The target is a DUF2007 domain-containing protein from an unclassified Thermotoga, or possibly one domain of it.

Target sequence: MGWKVLIETDKVKAAFIESMLRNEGIPFVEKSTNMTPVIFGSGGSVKILVPEDKLEEAKKILEEGIKDD

Starting antibody Fv, with each chain numbered sequentially: VH: QVQLQQPGAELVKPGASVKLSCKASGYTFTNYVINWVKQRPGQGLEWIGNVLPIFGLTNYNEKFKNKATLTVDTSSSTAYMQLSSLTSDDSAFYYCVRSGKSGQWYWGQGTLVTVSA VL: EIVMTQAAPSVPVTPGESVSISCRSSKSLVSFNGVQRLNWFLQRPGQSPQLLIYRVSNRASGVPDRFSGSGSETAFTLRTSRVEAEDVGVYYCMQTAQLEHTFGSGTKLELK

Backbone model:
């Protein structure tokens, strides 16, 4: 079973996304890029990977998890 | 009030590219999905794709993935769609449309793209 | 992808008549969270489309209560009682259950 990158983002947003995936029971793996660029404008970035057969569901969760008016 | 401002028309030549703009106001731009929809005159609606600005996440109708490129500029609250390698089949109205978690949909007025030699 | 079928390309009506417009999906529209994401839009002549109904049966703000939506899984209906002249236009269903959204082909409501 293959794993696909769902998103690459900062650690704060990643934690929020991982909470949403956990609540929906979608497995995920976080990979640090460890290639932190300049000191300003970076807190490090991470990739969130999900199983290939869960990728569309995971993307829909992200779309539906954004705030309402 | 939610508003999506689009230019009224674009006249372009075959083989060229055009970049259509959609300036959003009246809401927090990064919190909502922007969709793009094609409508040839007198014909039905085709969903092209969307973008979720806060993450830069895009999804495309497979038919349009080699035709359209969706981007955003969060600093100006503007979404863009670039159409490449234009042919007469690309002559149509193109709408930007905001959607979100609540299921509400707000349409721009559309841009009429005319591809003419 | 999910194909949305509106079998009737047009429906001629007399003002005051009740009318139903059908939409079928090639797959179930039940999302991972149990919600069915089927919308109805009306496009009046010369205008952008406007939302009428979302999530099968919820009327959008400002939409008259003569419009109602119903259906489940793969079969959906928009109903309007007492058709008025302002109801003339093309009605589209649309699914957003998948990331690749799709519209129905449209049903034109026209006065006889």
């Amino acid at each position: 079973m293959g794993w696909k990158v769902l998103i690459e983002t900062d650690k704060v947003k990643a934690a929020f996304i991982e909470s949403m995936l956990r609540n929906e029971g979608i497995p995920f793996v976080e990979k640090s890029t460890n290639m932190t660029p300049v000191i300003f404008g970076s807190g490090g970035s991470v990739k969130i990977l999900v199983p290939e057969d869960k990728l569309e569901e995971a993307k829909k969760i992200l779309e539906e998890g954004i705030k309402d008016d | 009030q939610v508003q999506l401002q689009q230019p009224g028309a674009e006249l372009v030549k075959p083989g060229a590219s055009v970049k259509l703009s959609c300036k959003a106001s009246g809401y927090t731009f990064t919190n909502y999905v922007i969709n793009w929809v094609k409508q040839r005159p007198g014909q039905g609606l085709e969903w092209i794709g969307n973008v979720l600005p806060i993450f830069g996440l895009t999804n495309y109708n497979e038919k349009f993935k080699n035709k359209a490129t969706l981007t955003v500029d969060t600093s100006s609250s503007t979404a863009y769609m670039q159409l490449s390698s234009l042919t007469s089949d690309d002559s149509a109205f193109y709408y930007c449309v905001r959607s979100g978690k609540s299921g509400q949909w707000y349409w721009g007025q559309g841009t009429l793209v005319t591809v003419s030699a | 992808e999910i194909v949305m079928t509106q079998a009737a390309p047009s429906v001629p009506v007399t003002p005051g008549e009740s009318v139903s417009i059908s939409c079928r999906s090639s797959k179930s529209l039940v999302s991972f969270n149990g919600v069915q994401r089927l919308n109805w839009f009306l496009q009046r002549p010369g205008q952008s489309p406007q939302l009428l109904i979302y999530r099968v049966s919820n009327r959008a703000s400002g939409v008259p209560d003569r419009f109602s939506g119903s259906g489940s899984e793969t079969a959906f209906t928009l109903r309007t009682s007492r058709v008025e002249a302002e109801d003339v236009g093309v009605y589209y269903c649309m699914q957003t259950a998948q990331l690749e959204h799709t519209f129905g082909s449209g049903t034109k409501l026209e006065l006889k």

All structures and binding outcomes here are computed, not measured.

What happens with heavy Ser102 to Glu and light Asn33 to Ser?

Prediction: Binding is impaired, and the starting design remains the incumbent. Originally, the backbone of heavy Ser102 hydrogen-bonds to target Asp68, and light Asn33 bonds to target Glu64. The mutant cannot be placed reliably. Glu may repel the target's acidic tail, or Ser may fall short of Glu64.

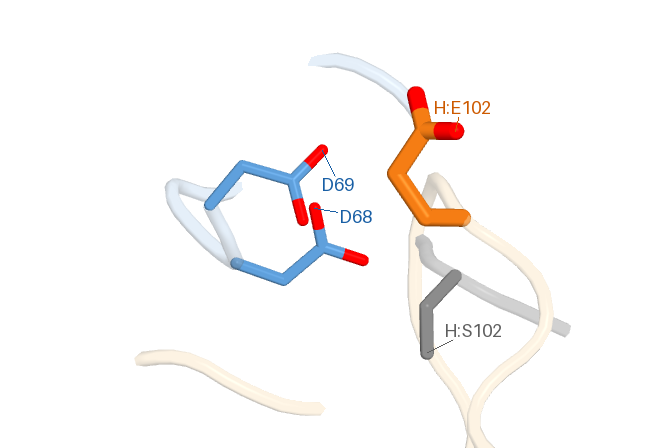
Heavy Ser102 to Glu near target Asp68 and Asp69, with the old side chain gray, the new one orange and target residues blue. Throughout, dashed lines are the polar contacts of just the one model drawn; the text follows the consensus of the predictions, so the two can differ.

Does heavy Tyr32 to Phe matter?

Prediction: The substitution is harmless but brings no gain, so the incumbent stays. Phe still rests against target Asp68 and Asp69 but loses the hydrogen bond to the Asp69 backbone, suggesting that the hydroxyl is dispensable here.

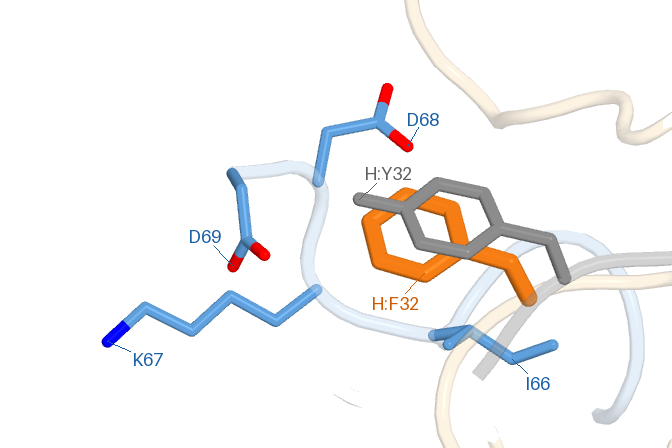
Heavy Tyr32 to Phe beside target Ile66 through Asp69.

How about heavy Leu52 to Phe, Ile54 to Lys and Ser102 to Asp, with light Ala97 to Tyr?

Prediction: Affinity is lower, and the set is dropped. In the incumbent, heavy Leu52 and Ile54 cover target Ile66, Ile54's backbone bonds to target Lys13, and light Ala97 grazes target Lys60. No dependable pose emerges. Added bulk may contribute, as may placing Lys near target Lys13 and Asp near target Asp68.

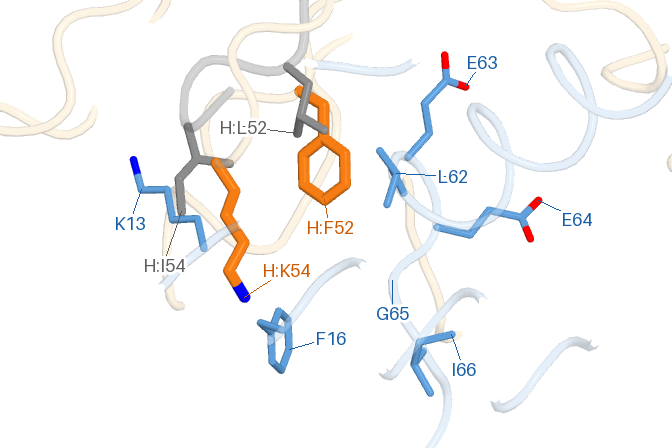
Heavy Leu52 to Phe and Ile54 to Lys, with target Lys13, Leu62 and Ile66.

What follows from heavy Phe55 to Leu and Leu57 to Arg?

Prediction: The pair is harmful and is discarded. Heavy Phe55 normally nestles among target Ile7, Lys13, Ile17 and Ile66, while heavy Leu57 meets target Leu62. The mutant's pose is uncertain; a smaller side chain and a charged one plausibly suit this largely hydrophobic patch poorly.

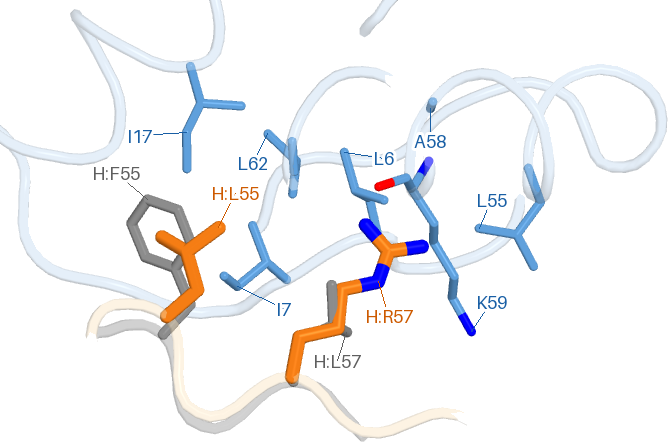
Heavy Phe55 to Leu and Leu57 to Arg, overlaid on the earlier pose near target Ile7, Ile17 and Leu62.

What do heavy Phe55 to His and light Phe32 to Leu do?

Prediction: They impair binding, leaving the incumbent in place. His brings polarity to the hydrophobic patch, and Leu removes a ring that lies along target Glu57, Lys60 and Ile61. Either could explain why the complex has no trustworthy model.

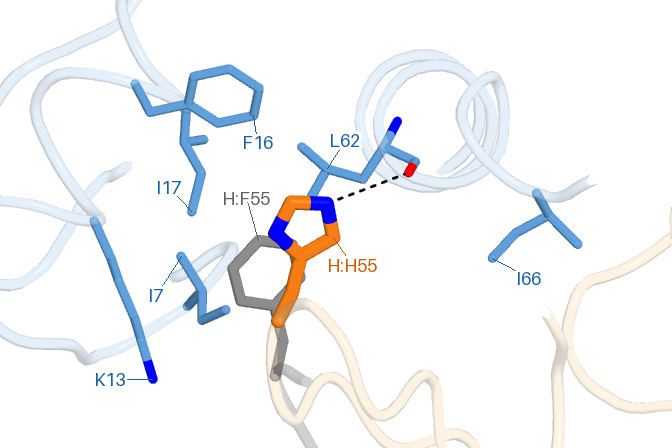
Heavy Phe55 to His among target Ile7, Lys13, Ile17 and Ile66.

How does a mutant fare with heavy Tyr32 to Leu and Phe55 to Val, plus light Phe32 to Arg and His101 to Arg?

Prediction: Its affinity is lower, and it is set aside. No reliable pose results. Aromatic contacts with the target's tail, hydrophobic patch and helix are all given up together. Both arginines may also sit uncomfortably near target Lys60, which light His101 only brushes.

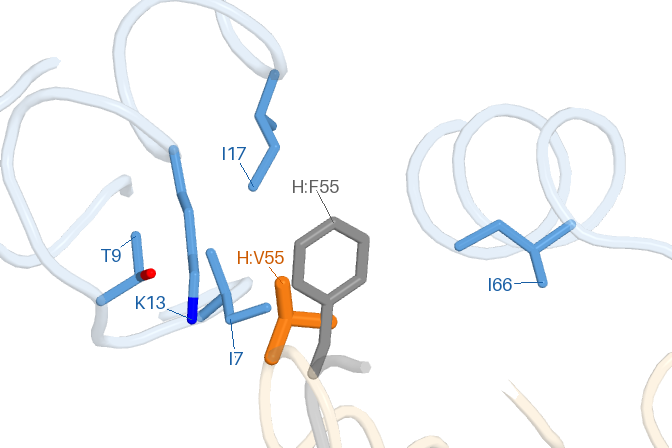
Heavy Phe55 to Val near target Ile7, Ile17 and Ile66.

What is the effect of heavy Leu57 to Lys alone?

Prediction: This substitution is harmful and is not kept. It replaces a nonpolar partner for target Leu62 with a charged one, and the pose becomes uncertain. The hydrophobic contact therefore appears to matter.

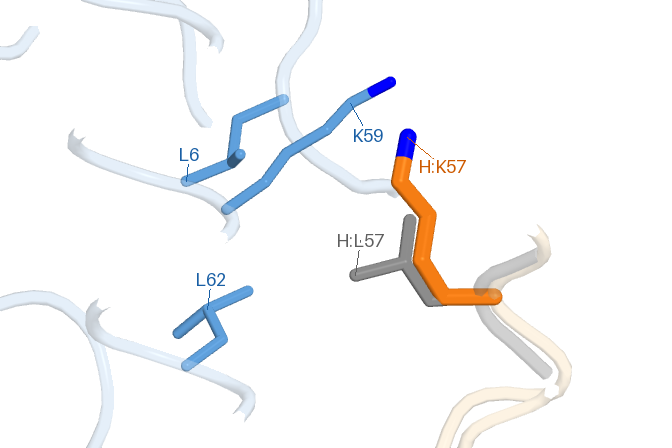
Heavy Leu57 to Lys, overlaid on the earlier pose near target Lys59 and Leu62.

What about heavy Tyr32 to Met and Leu57 to Tyr, with light Asn33 to Leu and Leu99 to Ile?

Prediction: Binding suffers, so the incumbent holds. Light Leu33 cannot reproduce the hydrogen bond to target Glu64, and Ile reshapes light Leu99, which leans on target Glu56, Lys59 and Lys60. The heavy substitutions alter contacts with the target's tail and Leu62. Without a credible pose, the cause stays open.

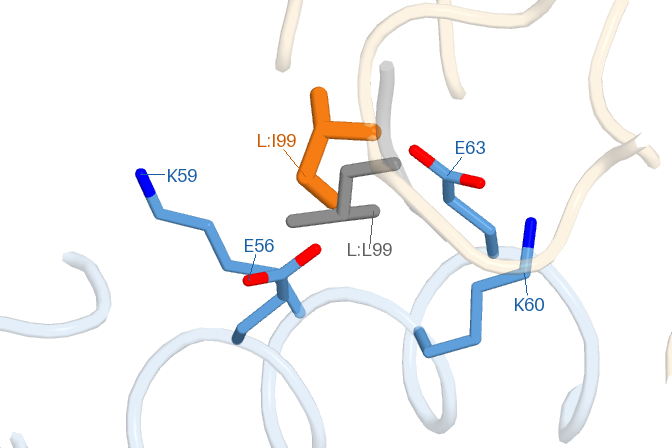
Light Leu99 to Ile beside target Glu56, Lys59 and Lys60.

What comes of heavy Asn31 to Glu, Tyr32 to Lys and Lys101 to Ser, with light Phe32 to Leu?

Prediction: The combination is harmful and is abandoned. In the incumbent, heavy Asn31 skims target Ile66 and Lys67, and heavy Lys101 lies against target Glu64. The mutant has no convincing placement, perhaps because it loses that long, positive side chain along with both rings at position 32.

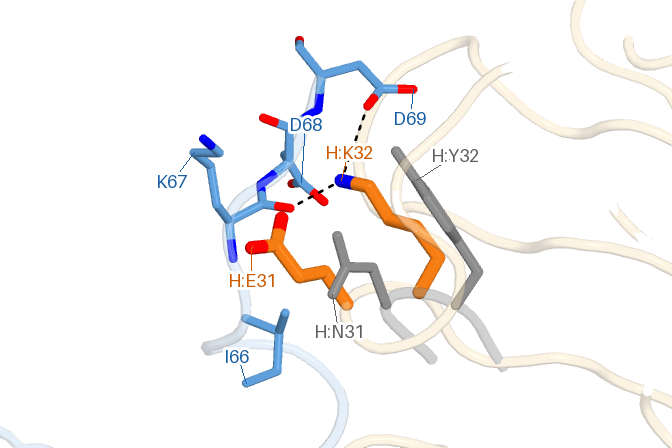
Heavy Tyr32 to Lys and Asn31 to Glu beside target Ile66 through Asp69.

How does heavy Arg98 to Asn affect binding?

Prediction: It impairs binding, and Arg stays. The arginine makes only glancing contact with target Asp69, which hardly explains the loss of a reliable pose. It may attract the acidic tail or support its own loop.

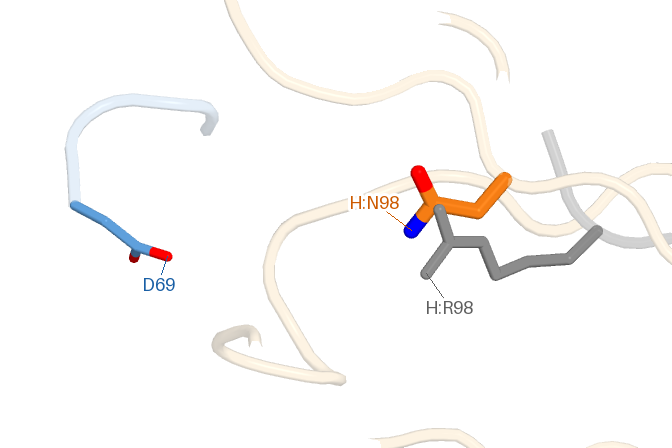
Heavy Arg98 to Asn near target Asp69.

What happens with heavy Val33 to Ile, Leu52 to Arg and Phe55 to Leu, plus light Phe32 to Val?

Prediction: Affinity falls, and the incumbent is unchanged. The pose is again unresolved. The mutant enlarges heavy Val33 beside target Glu63, introduces charge near target Leu62 and Ile66, and removes interface rings; any of these could be costly.

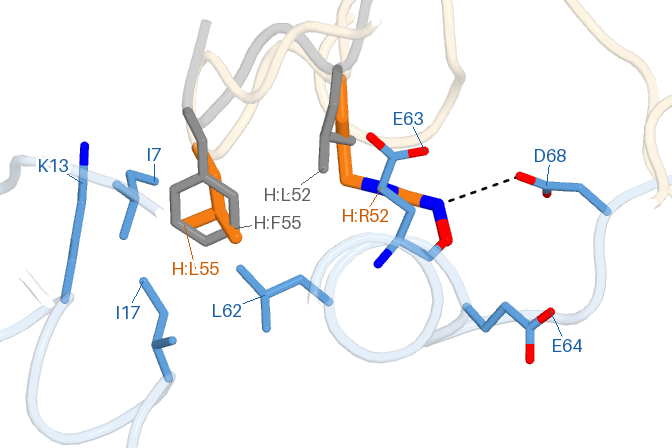
Heavy Phe55 to Leu and Leu52 to Arg, with target Ile17, Leu62 and Glu63.

What do heavy Tyr106 to Ile and light Phe32 to Tyr bring?

Prediction: They improve binding, and this mutant becomes the incumbent. Light Tyr32 preserves the ring's contacts with target Glu57, Lys60 and Ile61 while adding a hydrogen bond to target Glu64. Heavy Asn31 also gains a backbone bond with target Lys67, though heavy Val33 loses its packing against target Glu63. The hydroxyl is a plausible cause, since heavy position 106 has no persistent target contact, but neither substitution is tested alone.

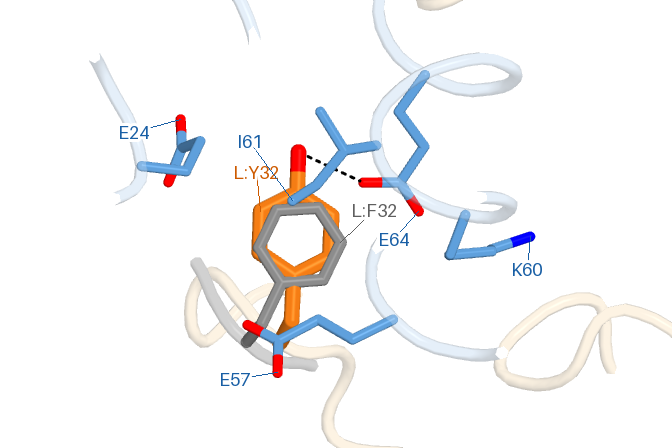
Light Phe32 to Tyr among target Glu57, Lys60, Ile61 and Glu64.

Does heavy Thr58 to Val make a difference?

Prediction: Affinity is about the same, and the incumbent is retained. Neither side chain makes lasting contact with the target.

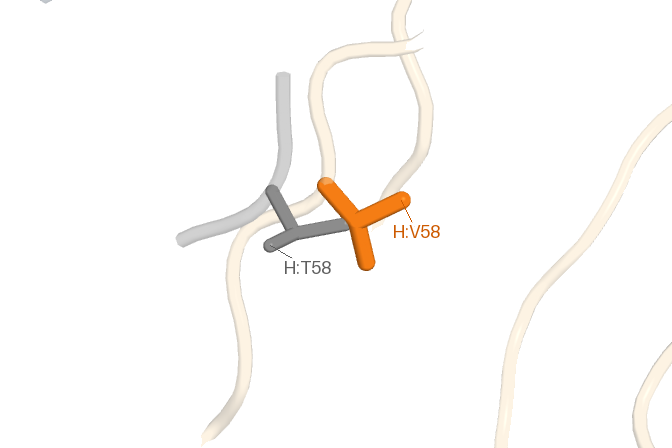
Heavy Thr58 to Val, with no target residue close enough to draw.

How about heavy Leu52 to Val, with light Thr96 to Asp, Gln98 to Gly and His101 to Tyr?

Prediction: The set is helpful and gives a new incumbent. Light Gly98 adds a backbone hydrogen bond to target Lys60, and light Asp96 preserves one, possibly with favorable charge attraction. Light Tyr101 bonds to target Glu63, as His did. Heavy Val52 keeps target Glu63 but releases Leu62. Elsewhere, heavy Thr28 gains bonds to target Asp69, while heavy Asn31 loses its backbone pairing with target Lys67. The credit cannot be divided.

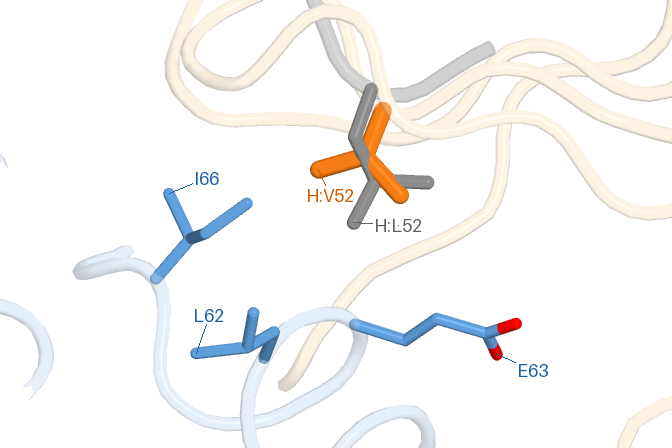
Heavy Leu52 to Val near target Leu62, Glu63 and Ile66.

What does heavy Gly100 to Asn do?

Prediction: Affinity is higher, and the substitution joins the incumbent. Gly scarcely reaches target Asp68, whereas Asn contacts both Asp68 and Asp69 and hydrogen-bonds to the latter. Target Asp69 also trades its bonds with heavy Thr28 for a hydrogen bond with heavy Tyr32 and a salt bridge with heavy Arg98. A neutral hydrogen-bond donor seems to suit this acidic tail.

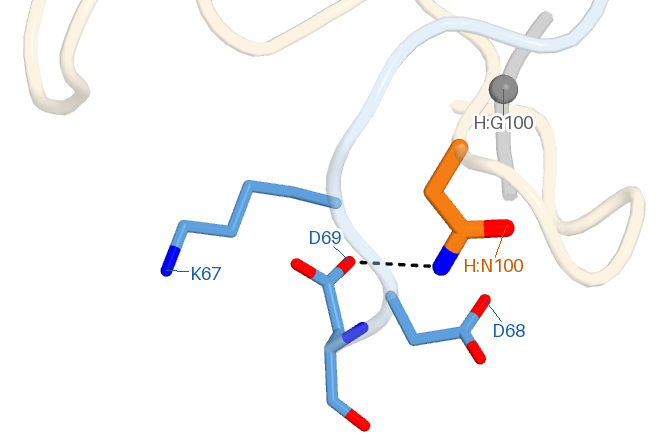
Heavy Gly100 to Asn beside target Lys67, Asp68 and Asp69.

What follows from heavy Thr58 to Val and Gln104 to Leu, with light Val35 to Glu?

Prediction: Binding improves, and all are carried forward. Direct contacts do not explain it: heavy position 104 only brushes target Asp69, and the others have no stable target contact. Around them, heavy Leu57 reaches target Ile7, heavy Asn100 and Ser102 bond to the tail's backbone, and the heavy Arg98 salt bridge disappears.

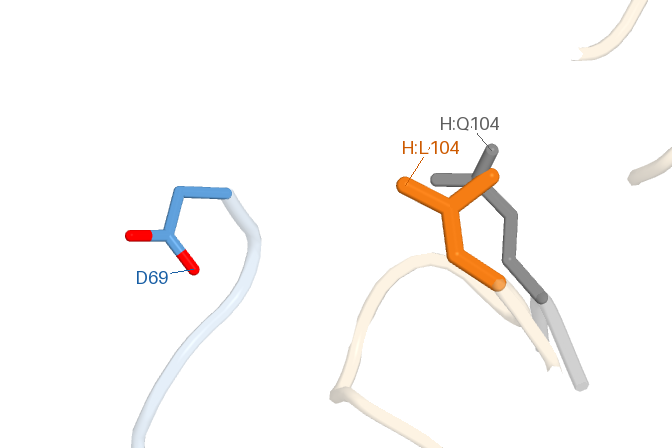
Heavy Gln104 to Leu near target Asp69.

What about heavy Asn31 to Trp, Val33 to Thr, Val52 to Phe and Lys101 to His?

Prediction: Affinity is far lower, and the incumbent stands. Heavy Trp31 reaches target Phe16, heavy Phe52 meets target Leu62, Gly65 and Ile66, and heavy Thr33 remains peripheral. However, heavy His101 makes only a hydrogen bond to target Glu64 where Lys made a salt bridge. Heavy Asn50 and Ile54 also lose packing against target Glu63 and Ile66, respectively. Lost charge pairing and crowding are plausible, unseparated causes.

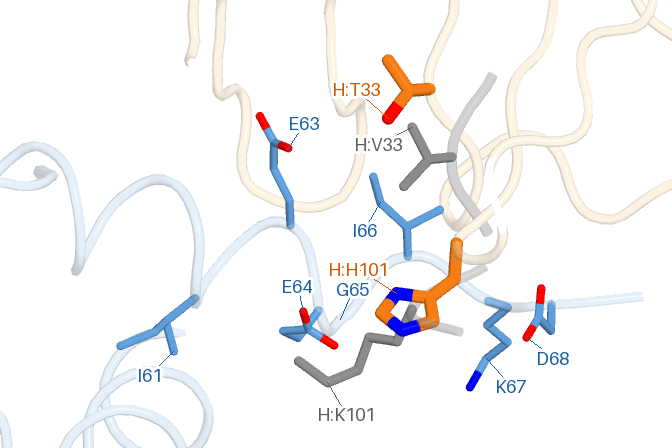
Heavy Lys101 to His and Val33 to Thr beside target Glu63 through Asp68.

The best design overall is the incumbent completed by heavy Thr58 to Val, heavy Gln104 to Leu and light Val35 to Glu. It is predicted to bind far better than the start, with moderate confidence in its modelled interface.

Final sequence: VH: QVQLQQPGAELVKPGASVKLSCKASGYTFTNYVINWVKQRPGQGLEWIGNVVPIFGLVNYNEKFKNKATLTVDTSSSTAYMQLSSLTSDDSAFYYCVRSNKSGLWIWGQGTLVTVSA VL: EIVMTQAAPSVPVTPGESVSISCRSSKSLVSYNGEQRLNWFLQRPGQSPQLLIYRVSNRASGVPDRFSGSGSETAFTLRTSRVEAEDVGVYYCMQDAGLEYTFGSGTKLELK

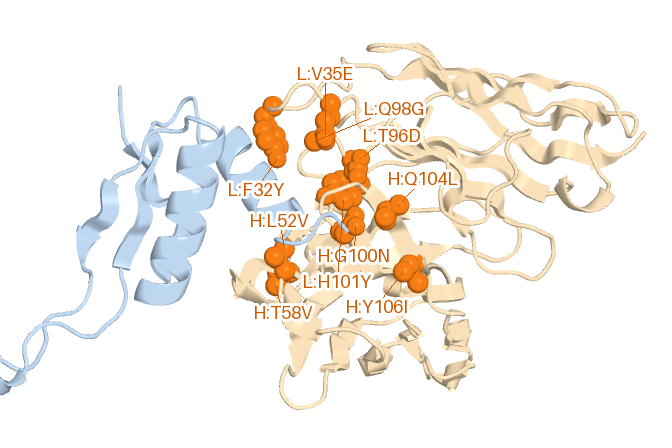
The final complex, with the target pale blue, the binder pale orange and side chains that differ from the start as orange spheres.

The predictions favor nonpolar cover for the target's hydrophobic patch: heavy Phe55 against target Phe16, Ile17, Met20, Leu62 and Ile66, flanked by heavy Ile54 and Leu57, with a compact residue at heavy 52. Along the target helix, they favor light Tyr32 and Leu99, backbone bonds from light Asp96 and Gly98 to target Lys60, heavy Asn50 bonding to target Glu63, and heavy Lys101 pairing with target Glu64. The acidic tail suits an aromatic at heavy 32, neutral donors at heavy 100 and 102, and heavy Arg98 nearby.

The clearest things to avoid are Lys at heavy 57 and Asn at heavy 98, each predicted to be harmful alone. Replacing the interface rings with nonaromatic or more basic side chains, enlarging heavy 52, removing heavy Lys101 and making heavy 102 acidic also look unfavorable, though these appear only alongside other substitutions.